# Designing a minibinder against a MarR-family regulator

The target was a MarR-family DNA-binding transcriptional regulator from Actinomycetes.

Target sequence: MSISVSDTRDISHSDKLSTMSAEVFGAGRPGEHVTDEPHASVTYLVKRLESAVRRDLDAIMQEQGLTTPQYAALSILRRSPGLSSAQLARRSFVTAQSMQVMVAAFERSGFIERRADAGHQRILRNFLTAAGEAVLARSEEAADRIEKQMLAGLSDAQIRRLRETMEACVQNLLADGPKPLR

Starting binder: GMSLEEIKRELIRRAAEAKTLTEIANDLELVLESQGLMKDALAYAAQSFPSRSTEDPAAFAEKLRGVIESAKSPEELPDVLKDFFREEARKYQ

Predicted starting complex, target first:
């Protein structure tokens, strides 16, 4: 049975017809009736969740004077002090050029300092300053509020299961690193 | 560039001086990158390992010394190190 947006009908008296248009996608259906529909794929739900989280993160990071990629890069530097810009780009999944722009911005803002590597003087290693630590701490506090909002209403058992399941899915895709296509 | 023995000496020295497993992995990457020897497969294996292990860095560095010393050419280093990191990571699965 097919239902178009412009039609009103009793379910018991109608047949669904049509080779219908792309407008009948499985996007959310706010309406007077709850219908049984095929569940959206897990992959699609992951994309929707990531997009919702990213939107909120972008807004919060902007209040801190950062972009979300900048926040991510500073977080990586705190965990791994002294990375070169090339190493930081690899861990941030951005191009070397994009990372050079970010590192220059961090240096201008006073969030990092750069030191030549003792053994390879042409390589500059990046270290957070006190100001970089402070902006990261404020950003993490704000990001924690998003996490709490996302998990609101879930029990500890549900959260634990969610974390375990997502980690397993990530392991299934990344166990041997990026895989070549073809 | 550096000779094989110079590369080995530098890698071994940095591993012995490091205070964390993450520092060991990052320094190996930095040295190999400086010599044009870094490969994506090694970068991934080395980045994934430290989060899985609580091994003492000094003990890990000693195992790593043997692996580094076993290489017979600079071109072997990325693969022997990749295999080592993958093997170590499997112990904590």
């Amino acid at each position: 049975m097919s239902i178009s947006v412009s039609d009103t009908r009793d379910i018991s008296h109608s047949d669904k017809l049509s080779t219908m248009s792309a407008e009948v996608f499985g996007a959310g259906r706010p309406g007077e009736h709850v219908t049984d529909e095929p569940h959206a794929s897990v992959t699609y739900l992951v994309k929707r969740l990531e997009s919702a989280v990213r939107r909120d993160l972008d807004a919060i990071m902007q209040e801190q004077g950062l972009t979300t990629p900048q926040y991510a890069a500073l977080s990586i530097l705190r965990r791994s002090p002294g990375l070169s810009s090339a190493q930081l780009a690899r861990r941030s999944f951005v191009t070397a050029q994009s990372m050079q722009v970010m590192v220059a911005a961090f240096e201008r803002s006073g969030f990092i300092e750069r030191r030549a590597d003792a053994g390879h003087q042409r390589i500059l290693r990046n270290f957070l300053t006190a100001a970089g630590e402070a902006v990261l701490a404020r950003s993490e506090e704000a990001a924690d509020r998003i996490e709490k909002q996302m998990l609101a209403g879930l029990s500890d058992a549900q959260i634990r299961r969610l974390r375990e399941t997502m980690e397993a899915c990530v392991q299934n895709l990344l166990a041997d690193g990026p895989k070549p296509l073809r | 560039g550096m000779s094989l023995e110079e590369i080995k000496r530098e890698l071994i020295r940095r591993a012995a001086e490091a205070k964390t497993l993450t520092e060991i992995a990052n320094d190996l990457e930095l040295v190999l990158e400086s010599q044009g020897l870094m490969k994506d497969a090694l970068a991934y294996a080395a980045q994934s390992f430290p989060s899985r292990s609580t091994e003492d860095p000094a003990a890990f560095a000693e195992k790593l010394r043997g692996v580094i010393e076993s290489a017979k050419s600079p071109e072997e280093l990325p693969d022997v190190l990749k295999d080592f990191f993958r093997e170590e990571a499997r112990k904590y699965q």

The structures and binding effects described here, however plausible, were computed rather than measured.

## Helix 2 and the patch around target Arg125

The first design changed Leu30→Met in the binder's helix 2 and was predicted to impair binding. Leucine had rested against target Asp117, Ile123 and Arg125. Methionine kept those contacts and reached target Gln87, but the binder shifted, and its Ser34 lost its hydrogen bond and packing with target His120. The longer, more flexible side chain may have seated the helix less well.

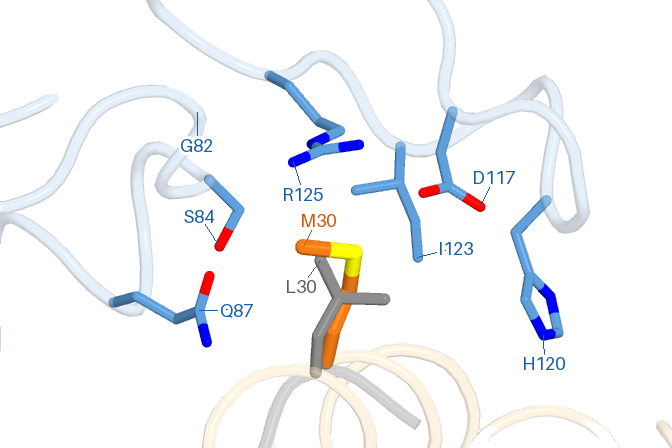
Leu30→Met near target Gln87, Asp117, Ile123 and Arg125, with the old side chain gray, the new one orange and target residues blue. These views use one predicted model apiece and draw its polar contacts as dashes; a bond that most other predictions lack is treated as absent in the text.

With Leu30→Ala, also made from the starting binder, predicted affinity fell sharply. No reliable bound arrangement emerged. Alanine's methyl group was probably too small to fill the space that leucine had occupied, and leucine stayed.

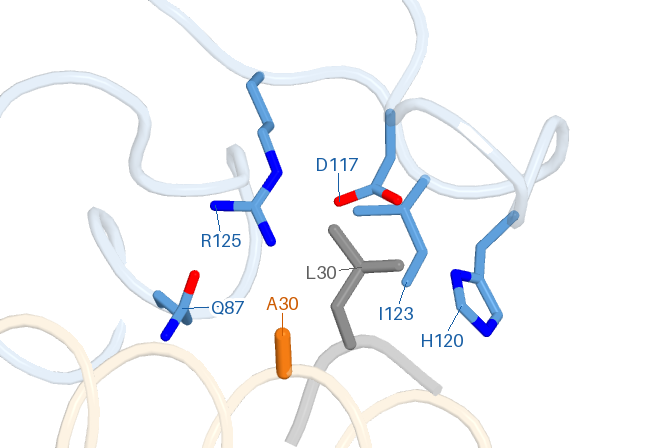
Leu30→Ala beside target Asp117, Ile123 and Arg125.

Asp27→Glu, one helical turn away, was predicted to improve binding greatly. Aspartate had made no lasting contact with the target, whereas glutamate formed a salt bridge with target Arg125. The extra methylene apparently brought the same charge within reach of a partner, outweighing its closeness to the negative target Asp117. This became the best design so far, and Glu27 was carried forward.

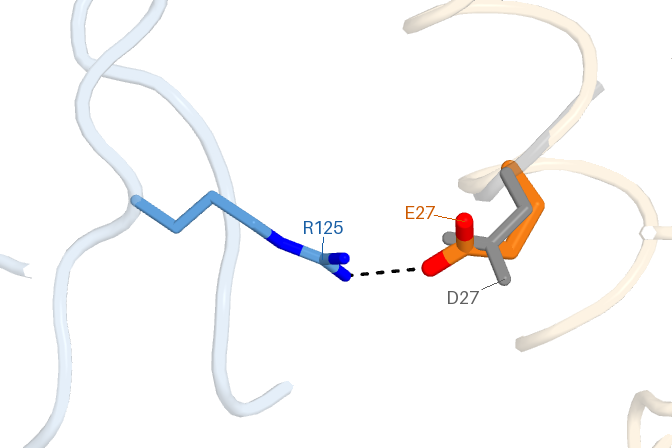
Asp27→Glu with target Arg125.

The next design added Leu30→Lys and came out far behind the Glu27 binder in the prediction. The complex could not be modelled with confidence. Lysine had ample length, but it would have put a positive charge beside target Ile123 and Arg125, where a nonpolar side chain seemed to fit better.

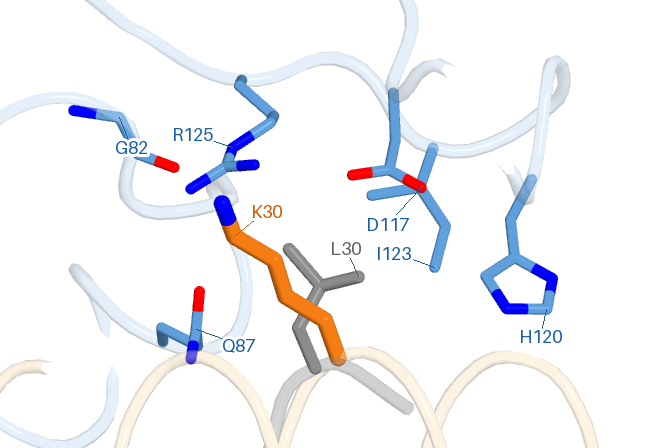
Leu30→Lys, overlaid on the earlier design's pose, near target Asp117, Ile123 and Arg125.

Reversing a charge with Glu27→Arg was expected to hurt binding badly. The salt bridge to target Arg125 disappeared, and arginine found no stable partner. Binder Glu10 also lost its hydrogen bond and packing with target His120. Taken with the aspartate result, this suggested that position 27 needed both negative charge and reach.

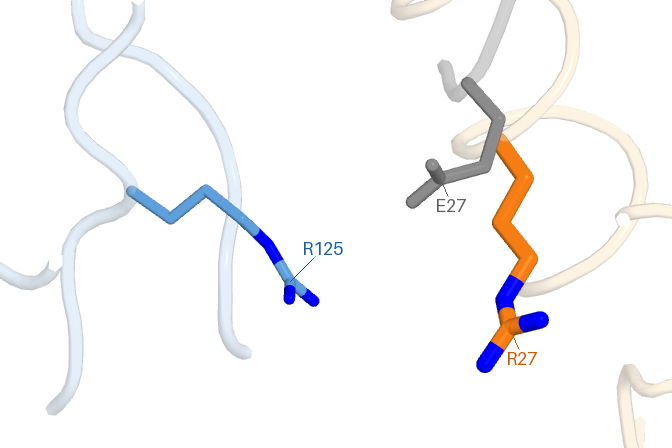
Glu27→Arg with target Arg125.

## Helix 2 and its loop, facing target Arg90, Arg91 and His120

Glu29→Trp made predicted affinity fall steeply. Glutamate had lain against target Gln87 and Arg90 and formed salt bridges with target Arg90 and Arg91. With tryptophan, the binder had no convincing placement. Lost charge pairing, the bulky ring or both could have been responsible.

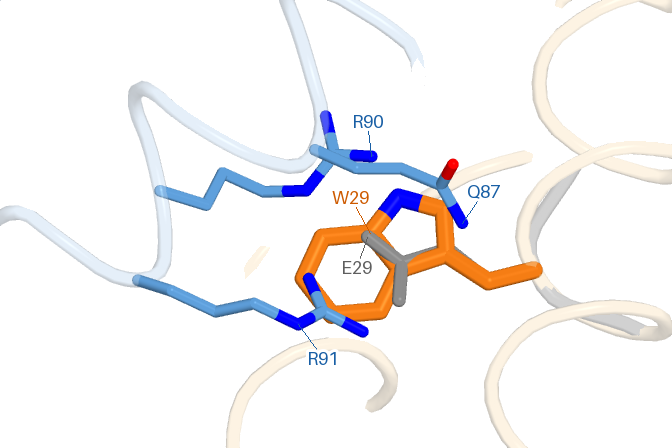
Glu29→Trp, overlaid on the earlier design's pose, near target Gln87, Arg90 and Arg91.

In the loop after helix 2, Met38→Tyr left predicted affinity about the same. Methionine had only grazed target Arg90, while tyrosine packed against it and made a hydrogen bond. Binder Leu30, however, lost contact with target Asp117, perhaps offsetting the gain. The change was not kept.

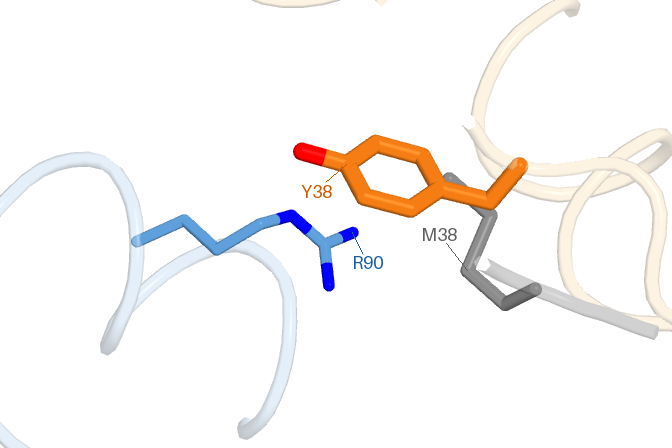
Met38→Tyr beside target Arg90.

Gln35→Met came out roughly level with the best design so far in the prediction. Both side chains merely brushed target His120, which may explain why polarity mattered little here. Binder Ser34 gained a contact with target Ile123 without evident benefit, and Gln35 stayed.

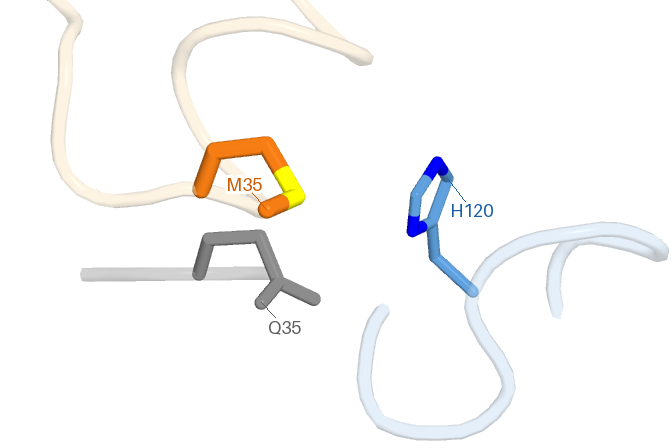
Gln35→Met near target His120.

A design combining Glu29→Tyr and Ser34→Leu was predicted to impair binding severely. It removed both the carboxylate that paired with target Arg90 and Arg91 and the hydroxyl at the contact with target His120. Its bound position was uncertain, and this design alone could not separate the two effects.

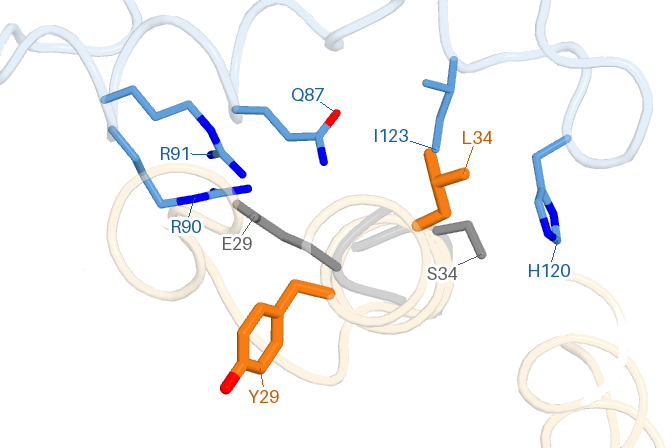
Glu29→Tyr and Ser34→Leu, overlaid on the earlier design's pose, with target Arg90, Arg91, His120 and Ile123.

Glu29→Tyr alone also came out far behind in the prediction, again without a dependable model of the complex. Tyrosine was therefore sufficient for a large loss, leaving the effect of Leu34 unknown. Like tryptophan, it put a large neutral ring where an acid had faced the target's arginines. Glu29 was retained.

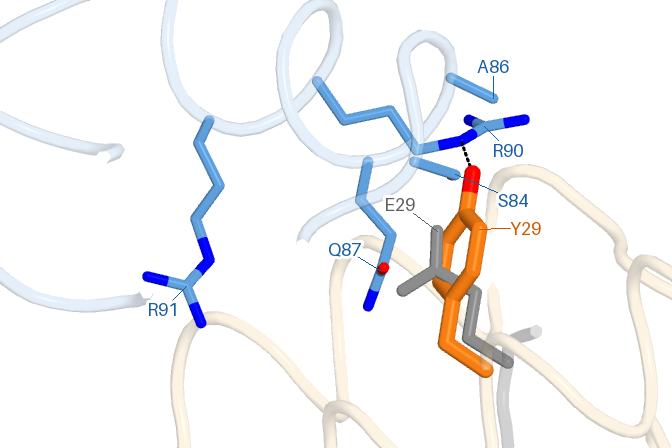
Glu29→Tyr with target Gln87, Arg90 and Arg91.

The next design paired Glu33→Gln with Arg90→Glu, a change to the binder's own Arg90 in helix 5, and predicted affinity fell. Glu33 had formed a hydrogen bond with target Ser84 and a salt bridge with target Arg90; glutamine offered only a hydrogen bond to that arginine. Binder position 90 made no consistent target contact in either form. New contacts from binder Ala41 to target Asp176 and from binder Tyr44 to target Gln171 did not compensate. The lost salt bridge was a plausible cause, but neither change was tested alone, and both were dropped.

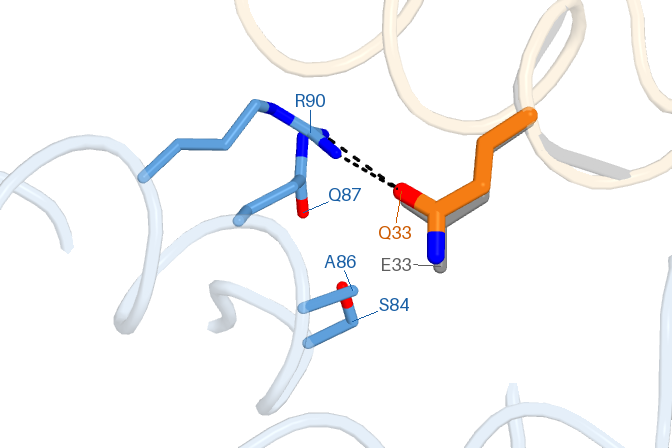
Glu33→Gln, with the old binder overlaid on the new pose, near target Ser84 and Arg90.

## Helix 1 and target Asp117

Arg14→Lys in the binder's helix 1 was expected to hurt binding. Arginine had formed a salt bridge with target Asp117 while lying near the positive target Arg125. Lysine lost the bridge but remained near that like charge. Binder Glu10 also lost its contacts with target His120, and binder Glu27 no longer sat close to target Asp117. Charge alone seemed insufficient without arginine's longer reach and broad guanidinium group, so Arg14 stayed.

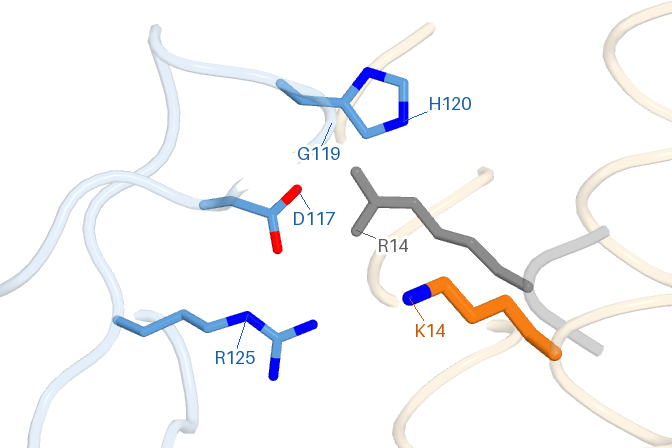
Arg14→Lys with target Asp117, His120 and Arg125.

## The binding face of helices 2 and 3

Together, Ser34→Ala and Ala43→Thr were predicted to improve binding. Ala34 gave up serine's hydrogen bond to target His120 but still lay against it. In helix 3, Thr43 packed against target Arg90, which alanine had scarcely reached. The added packing may have helped, or the serine hydroxyl may have been costly to remove from water, but neither change could be credited separately. Both joined Glu27 in the best design so far.

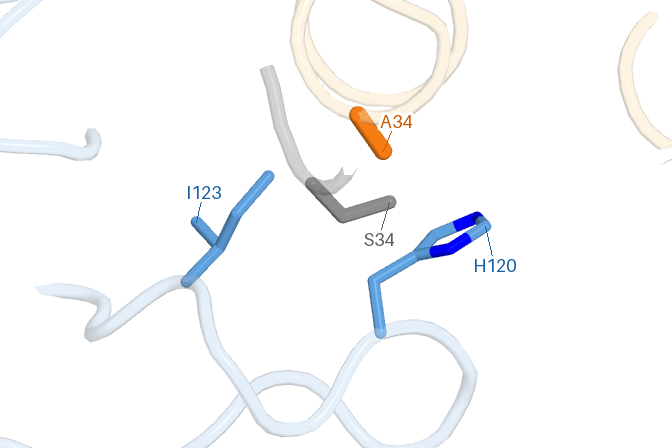
Ser34→Ala beside target His120 and Ile123.

On that background, Glu29→Gln came out behind in the prediction. Glutamate's salt bridge, now with target Arg91 alone, gave way to a glancing contact with target Gln87. Because glutamine was nearly the same size, the loss pointed to charge. The larger losses with tryptophan and tyrosine, though on an earlier background, suggested an added cost for bulk.

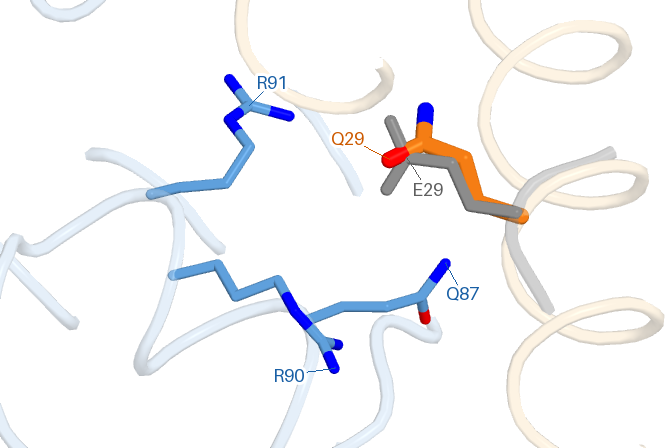
Glu29→Gln with target Gln87, Arg90 and Arg91.

When Leu30→Ser was combined with Glu33→Val, predicted affinity fell far below that of the best design so far. Leu30 had covered target Asp117, Ile123 and Arg125, while Glu33 had hydrogen-bonded to target Ser84 and touched target Ile123. The altered binder could not be placed reliably. The result agreed with the earlier loss from shrinking position 30, although valine's share remained unknown.

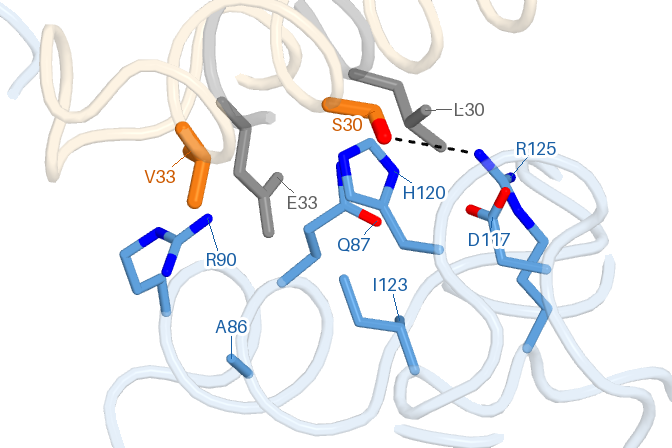
Leu30→Ser and Glu33→Val near target Arg90, Asp117, Ile123 and Arg125.

## The whole interface

The best design overall carried Asp27→Glu, Ser34→Ala and Ala43→Thr. It came out far ahead of the starting binder in the prediction, with a confidently modelled interface.

Final binder: GMSLEEIKRELIRRAAEAKTLTEIANELELVLEAQGLMKDALTYAAQSFPSRSTEDPAAFAEKLRGVIESAKSPEELPDVLKDFFREEARKYQ

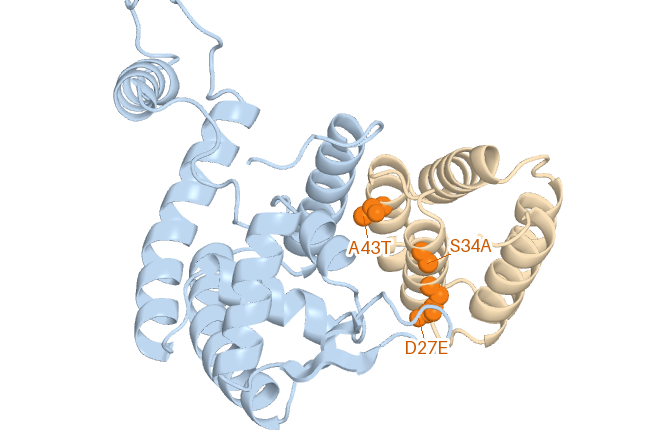
The final complex, with the target pale blue, the binder pale orange and side chains that differ from the start as orange spheres.

The predictions favored a helix 2 with a nonpolar center flanked by acids. Binder Leu30 fitted against target Asp117, Ile123 and Arg125, while binder Glu27 and Glu29 paired with target Arg125 and Arg91, respectively. In helix 1, arginine at position 14 supplied the bridge to target Asp117. Keeping Glu33, and combining a small Ala34 with Thr43, were also favored, though only on evidence from paired changes. Untested positions extended the modelled interface, including binder Asn26 at target Gln87 and Arg91, binder Asp40 at target Arg90, and binder Arg86 at target Asp176.

On the binder, the predictions argued against a small, charged or more flexible residue at position 30, a shorter acid or positive charge at 27, a neutral and especially an aromatic residue at 29, and lysine at 14. Overall, they favored snug leucine packing surrounded by charged side chains long enough to reach their partners.